Side-chain replacements in a minibinder against a Nocardia DUF6968 protein

The binder covers a mixed surface on the DUF6968 domain-containing protein from Nocardia: a helix bearing leucine, valine and tryptophan, a neighbouring strand with a phenylalanine and a glutamate, and a loop rich in aspartate.

Target sequence: MAGWNQLFIAQRELRRGPGSPILVSIGLPYKVDSSTWRAPVRIEGIQDDDPFDEAASGSDSVEALINSLKLIAAVTDSWNVDNSITWNDKTDLGFSPS

Starting binder, 80 residues: SEETRRVRAEAIRVLERVLRIIRELNGAEPPFEAIIRRARKVIAEAERGEVSVRVVRKALQLLRFVLRKVERRSRAARAA

In the binder's second helix, Pro31, Ala34 and Ile35 gather around target Leu71, while Arg37 and Lys41 pair with target Glu54. Its third helix sets Leu62 against target Phe52 and Val75, and Phe65 against the target helix. None of these binders has been made or tested; structures and binding effects alike are predictions. Each variant is built on the best design so far and compared with it.

With Arg38Tyr, predicted binding goes up. In the binder's second helix, the arginine forms a salt bridge with target Asp50 and lies against Phe52 and Glu54; tyrosine keeps only the Phe52 contact. Binder Lys58 also shifts, trading its bonds to Asp50 for contact with target Trp79. An aromatic ring probably suits the surroundings of Phe52 better than a charged group, though the rearrangement may contribute. Tyr38 is carried forward.

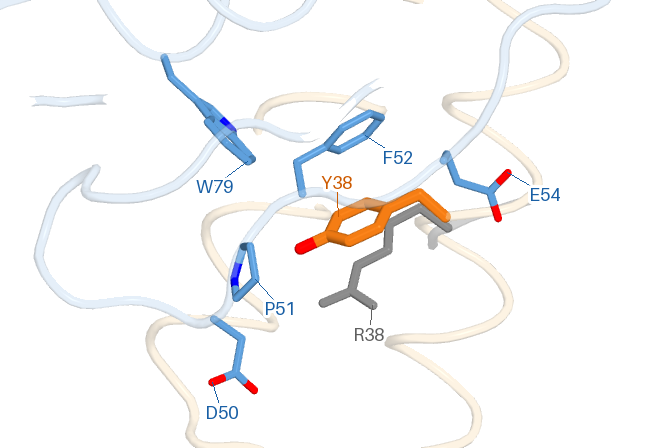
Arg38Tyr, with the old side chain in gray, the new one in orange, and target residues including Asp50, Phe52 and Trp79 in blue. Only one of the repeated predictions is pictured each time, with dashes for its possible hydrogen bonds; only those that persist from model to model count as bonds in the text.

Consider Pro31Ser/Lys58Phe, which is predicted to worsen binding greatly. Beforehand, binder Pro31 rests on target Lys70 and Leu71, and binder Lys58 on target Gln47 and Trp79. The variant cannot be placed reliably on the target, so its new contacts are unknown, and the loss cannot be assigned to either replacement.

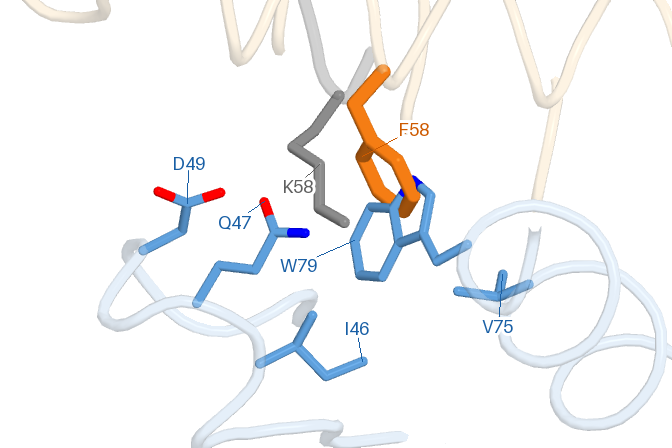
Lys58Phe, with the variant overlaid on the earlier design's pose near target Gln47, Val75 and Trp79.

Under the Asn26Arg/Lys58Phe variant, the modelled interaction is strongly disfavoured. Binder Asn26 lies in a loop with no lasting target contact, and again no trustworthy bound arrangement emerges. Suspicion falls on Lys58Phe, which both pairs share, but neither pair isolates it. Both are set aside.

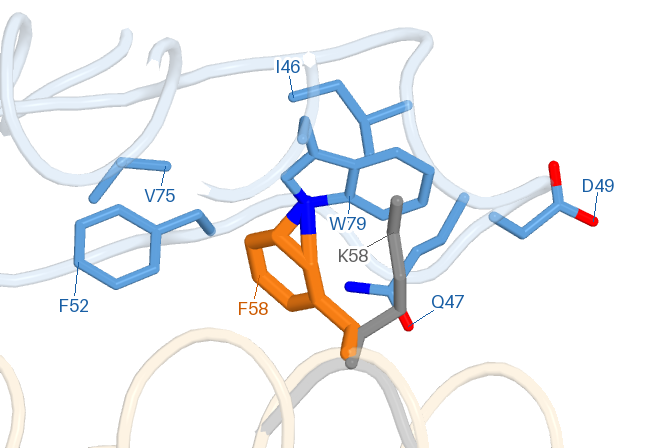
Lys58Phe beside target Ile46, Gln47, Phe52 and Trp79.

For Leu62Phe, computed affinity is greatly diminished versus the best design so far. In the binder's third helix, the leucine meets a hydrophobic cluster of target Phe52, Val75 and Trp79. Phenylalanine reaches all of these and Ser78 too, but the backbones of binder Lys58 and Gln61 lose their hydrogen bonds to target Trp79 and Ser78. The larger, rigid ring may keep the helix from seating closely, so leucine stays.

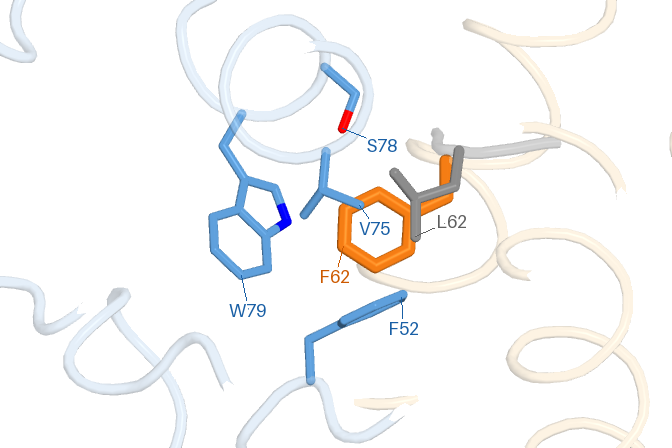
Leu62Phe among target Phe52, Val75, Ser78 and Trp79.

The binder bearing Gln61Lys/Leu62Ile is predicted to underperform the best design so far. Lys61 still lies against target Trp79 but lacks the backbone hydrogen bond to Ser78, while Ile62 keeps target Phe52 and Trp79 and loses Val75. Isoleucine branches nearer the backbone than leucine and may fit the cluster less well, although either replacement could be responsible.

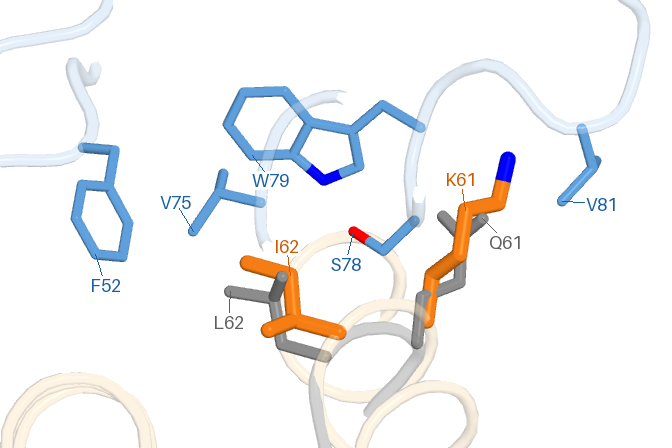
Gln61Lys/Leu62Ile with target Phe52, Val75, Ser78 and Trp79.

With Ala34Arg, predicted binding drops sharply. The small alanine in the binder's second helix sits directly on target Leu71, and with arginine there the complex has no dependable structure. A long, charged side chain may be hard to accommodate beside that leucine, but there are no new contacts to confirm this.

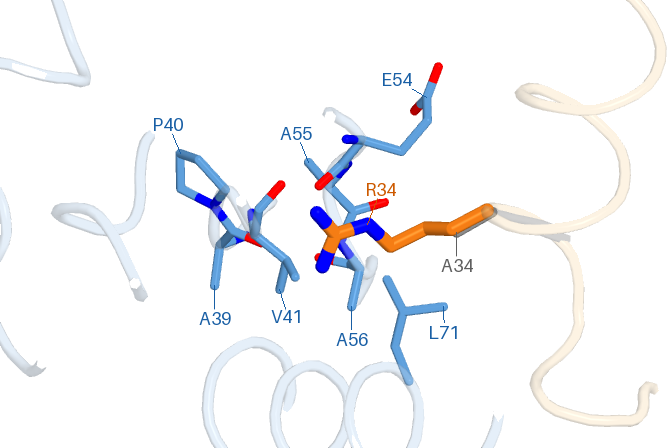
Ala34Arg, with the variant superimposed on the earlier design's pose near target Glu54, Ala55, Ala56 and Leu71.

Consider Lys69Arg, which is expected to leave binding about where it is. Neither side chain at this position in the binder's third helix holds a contact with the target, and the positive charge is conserved. Lys69 stays.

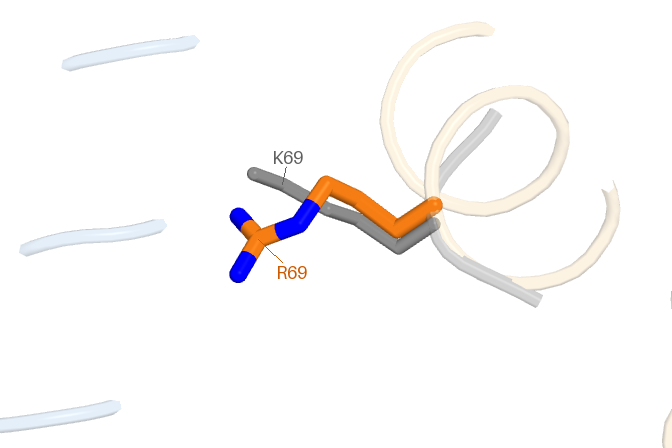
Lys69Arg, with no target residue near enough to draw.

Under the Arg54Met variant, the predicted interaction is essentially unaffected. Binder Arg54, in the third helix, pairs with target Asp49 in the starting design, but has no steady partner in the best design so far. Methionine finds none either. A new contact between binder Pro30 and target Ser57 brings no evident benefit, and the replacement is not kept.

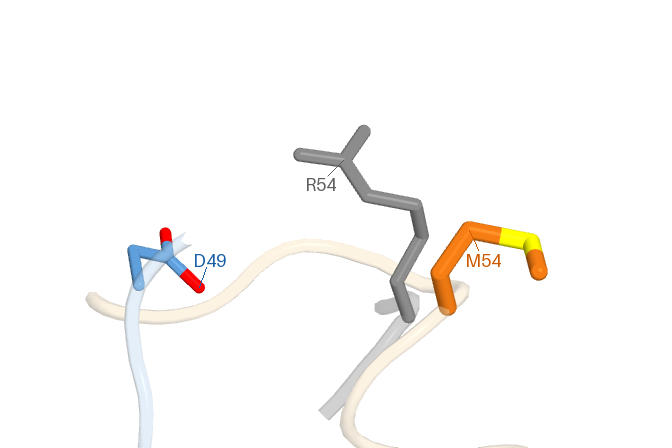
Arg54Met near target Asp49.

For Val55Thr, computed affinity is retained. Valine in the binder's third helix only grazes target Asp50, and the similarly sized threonine brushes Gln47 and Asp50. An added hydroxyl seems to matter little at so loose a contact. Val55 remains.

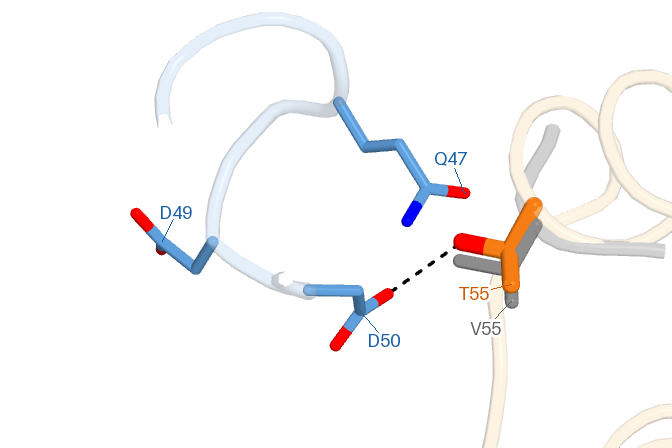
Val55Thr beside target Gln47, Asp49 and Asp50.

The binder bearing Pro31Tyr/Glu45Arg is predicted to outperform the best design so far. Both positions are in its second helix. Tyr31 keeps the proline's contacts with target Lys70 and Leu71 and extends to Ala74. Arg45 forms a salt bridge with target Asp50, where the glutamate had no stable partner. Elsewhere, binder Tyr38 gains target Trp79 and binder Ile35 loses target Val75. Wider coverage of the helix and a charge complementary to the acidic loop are both plausible causes, and their shares cannot be separated. Both replacements are carried forward.

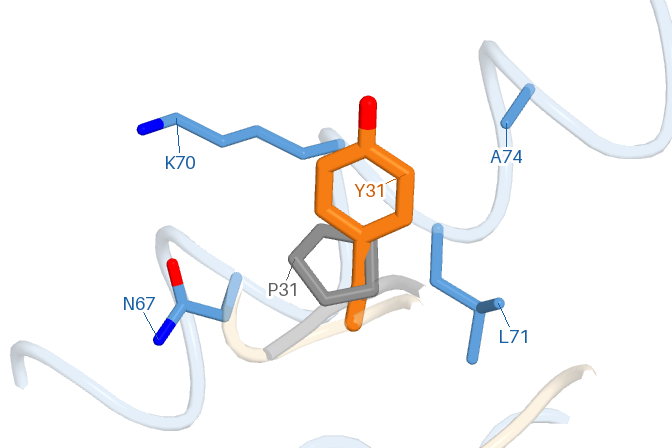
Pro31Tyr with target Asn67, Lys70, Leu71 and Ala74.

With Lys58Phe alone, predicted binding goes down. The lysine lies along target Gln47 and Trp79 and hydrogen-bonds to Trp79 through its backbone, despite sitting near the like charge of target Arg16. Phenylalanine adds target Phe52 and Val75 but loses that bond. Binder Tyr38 and Leu62 also lose Trp79, and binder Gln61 loses its backbone bond to target Ser78. The ring appears to enter the hydrophobic cluster at its neighbours' expense.

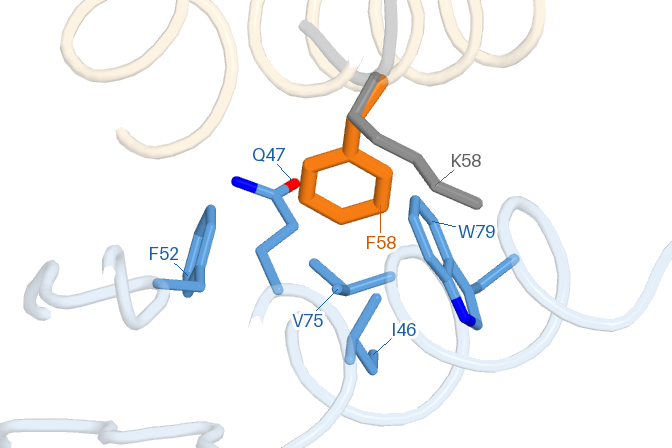
Lys58Phe among target Gln47, Phe52, Val75 and Trp79.

Consider Ala34Tyr, which leaves modelled binding about the same. Tyrosine keeps the contact with target Leu71, reaches Ala56 and Ser57, and hydrogen-bonds to the Ser57 backbone, while binder Tyr38 exchanges target Trp79 for Glu54. The added contacts yield no net gain, so Ala34 stays. Since a large ring fits here, the arginine result probably reflects charge or shape more than size alone.

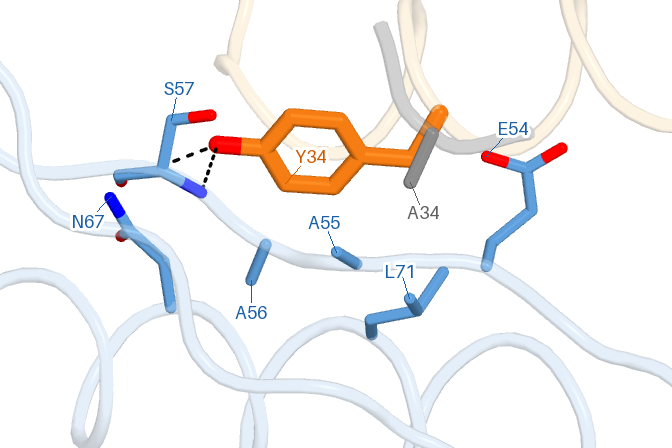
Ala34Tyr beside target Ala56, Ser57 and Leu71.

Under the Val55Thr/Lys58Phe variant, interaction with the target is predicted to be disfavoured. Thr55 hydrogen-bonds to target Asp50, which the valine simply rests against. Phe58 again reaches target Phe52 and Val75 and gives up the backbone bond to Trp79, and binder Tyr38 and Gln61 lose touch with that tryptophan. Given the two single replacements, phenylalanine is the likelier cause of the loss.

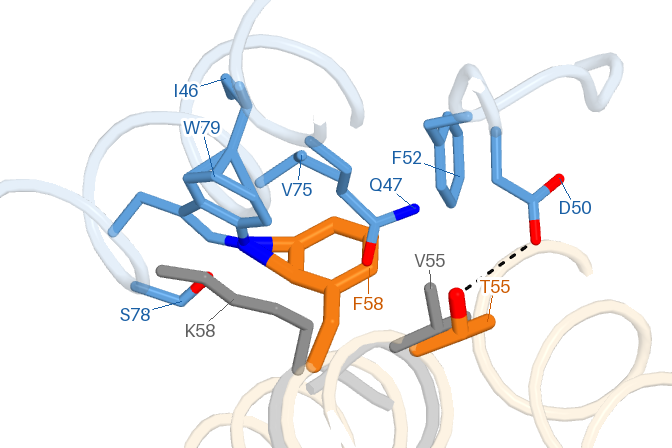
Val55Thr/Lys58Phe with target Gln47, Asp50, Phe52, Val75 and Trp79.

For Arg54Lys, predicted affinity holds roughly level. In the best design so far, binder Arg54 now forms a salt bridge with target Asp48, whereas lysine only skims Gln47. That bridge appears dispensable, as ion pairs exposed to water often are. The replacement is not adopted.

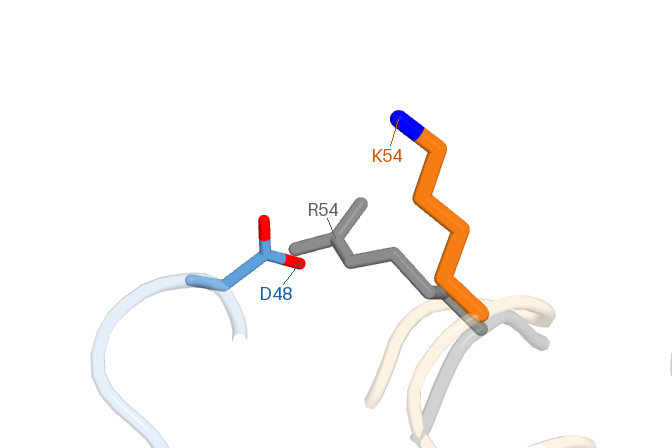
Arg54Lys near target Asp48.

The binder bearing Arg37Gln is expected to perform like the best design so far. Binder Arg37 pairs with target Glu54 and hydrogen-bonds to the Ala55 backbone, but also sits close to the target's own Arg38. Glutamine has only a glancing contact with Glu54. Lost attraction and relieved repulsion may roughly cancel, and Arg37 stays.

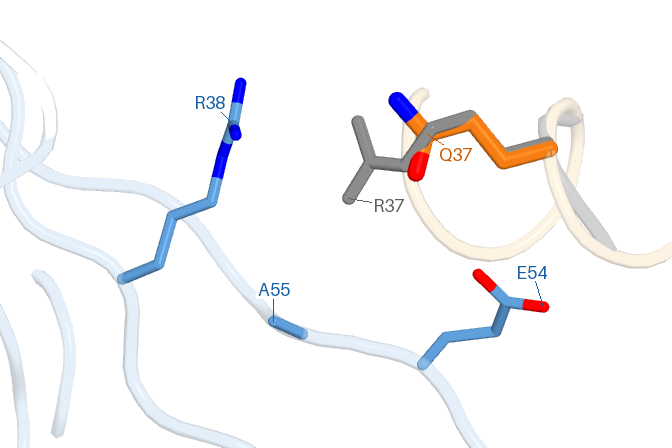
Arg37Gln beside target Arg38, Glu54 and Ala55.

With Phe32Glu, predicted binding goes up. Neither residue at this position in the binder's second helix has a steady contact with the target. Binder Lys41 gains packing against target Glu54 and binder Tyr38 loses target Trp79, but these shifts do not explain the result. An indirect effect on the binder's own helices is possible. Glu32 is carried forward.

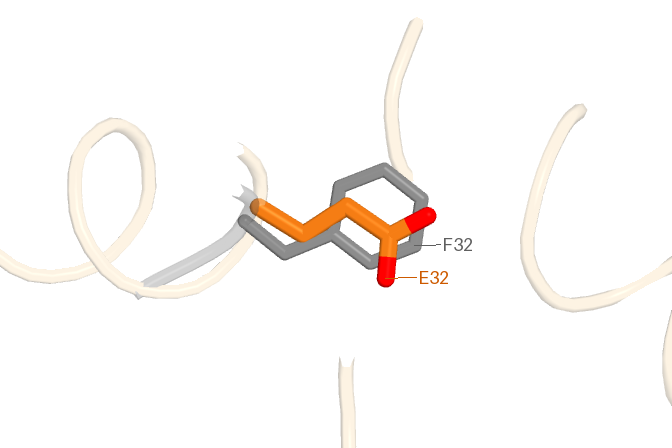
Phe32Glu, with no target residue close enough to be shown.

Consider Arg54Val/Leu62Pro, which leaves computed binding roughly unchanged. Val54 trades the salt bridge with target Asp48 for contact with Gln47. Pro62 keeps target Val75 and gains Ser78 but gives up Phe52 and Trp79, while binder Gln61 loses its backbone bond to Ser78 and binder Ile35 regains Val75. Proline usually strains a helix, and the contacts do not account for its tolerance here. Neither replacement is kept.

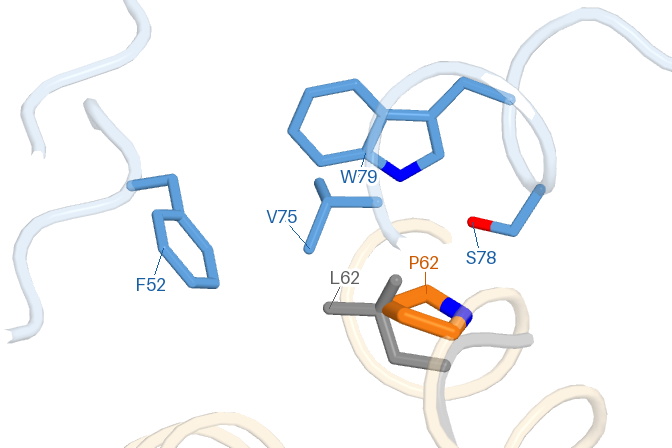
Leu62Pro among target Phe52, Val75, Ser78 and Trp79.

Under the Leu62Phe/Phe65Leu variant, the predicted interaction is strongly disfavoured. Phe62 again adds target Ser78 to its contacts while the backbone bonds from binder Lys58 and Gln61 disappear. Leu65 keeps target Ala74 but no longer reaches Ser78. The pattern resembles Leu62Phe alone, suggesting that a smaller residue one helical turn away does not make room for the ring.

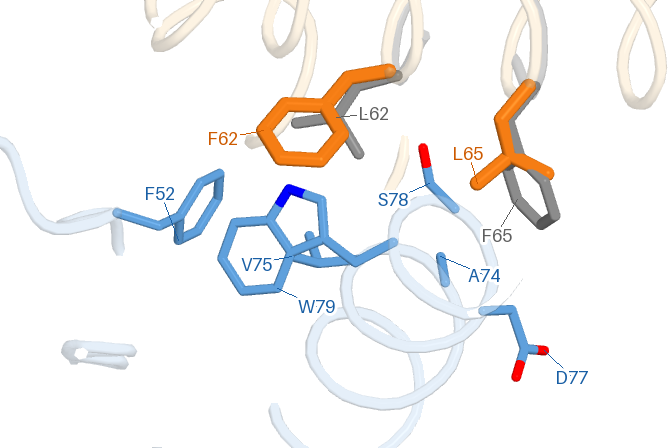
Leu62Phe/Phe65Leu with target Phe52, Ala74, Val75, Ser78 and Trp79.

The best design overall carries Pro31Tyr/Phe32Glu/Arg38Tyr/Glu45Arg. It is predicted to bind far better than the starting design, and its interface is modelled with confidence.

Final sequence: SEETRRVRAEAIRVLERVLRIIRELNGAEPYEEAIIRYARKVIARAERGEVSVRVVRKALQLLRFVLRKVERRSRAARAA

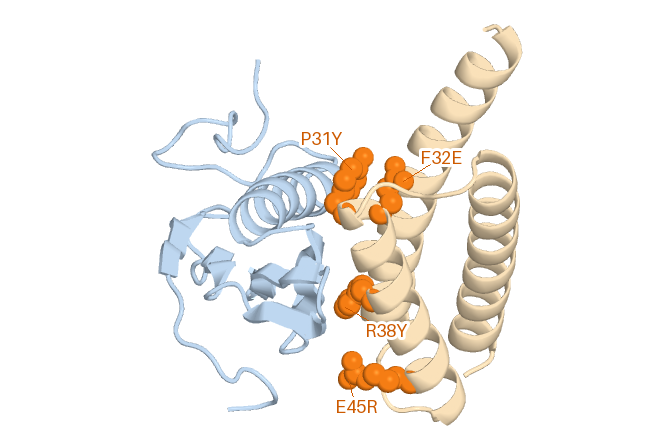
The whole final complex, with the target in pale blue, the binder in pale orange, and the side chains of Pro31Tyr/Phe32Glu/Arg38Tyr/Glu45Arg as orange spheres.

The predictions favour a binder that covers this target's hydrophobic patch with two helices and offers positive charge to the acidic residues beside it. In the binder's second helix, they favour tyrosine at 38 against target Phe52, and an uncharged residue at 34 that joins Ile35 on target Leu71; alanine and tyrosine serve about equally. Tyrosine at 31 along the target helix and arginine at 45 opposite target Asp50 are favoured as a pair. Glutamate is preferred to phenylalanine at 32, though it has no steady target contact. Binder Lys41 pairs with target Glu54 but is never varied, while the salt bridges from binder positions 37 and 54 can go with little predicted cost.

In the third helix, the favoured arrangement has Lys58 along target Gln47 and Trp79, Gln61 beside target Ser78, Leu62 in the cluster of target Phe52, Val75 and Trp79, and Phe65 over target Ala74. The predictions argue against arginine at binder position 34, the Gln61Lys/Leu62Ile pair, and phenylalanine at 58 or 62, where the ring touches more of the target but appears to disturb the fit of its neighbours.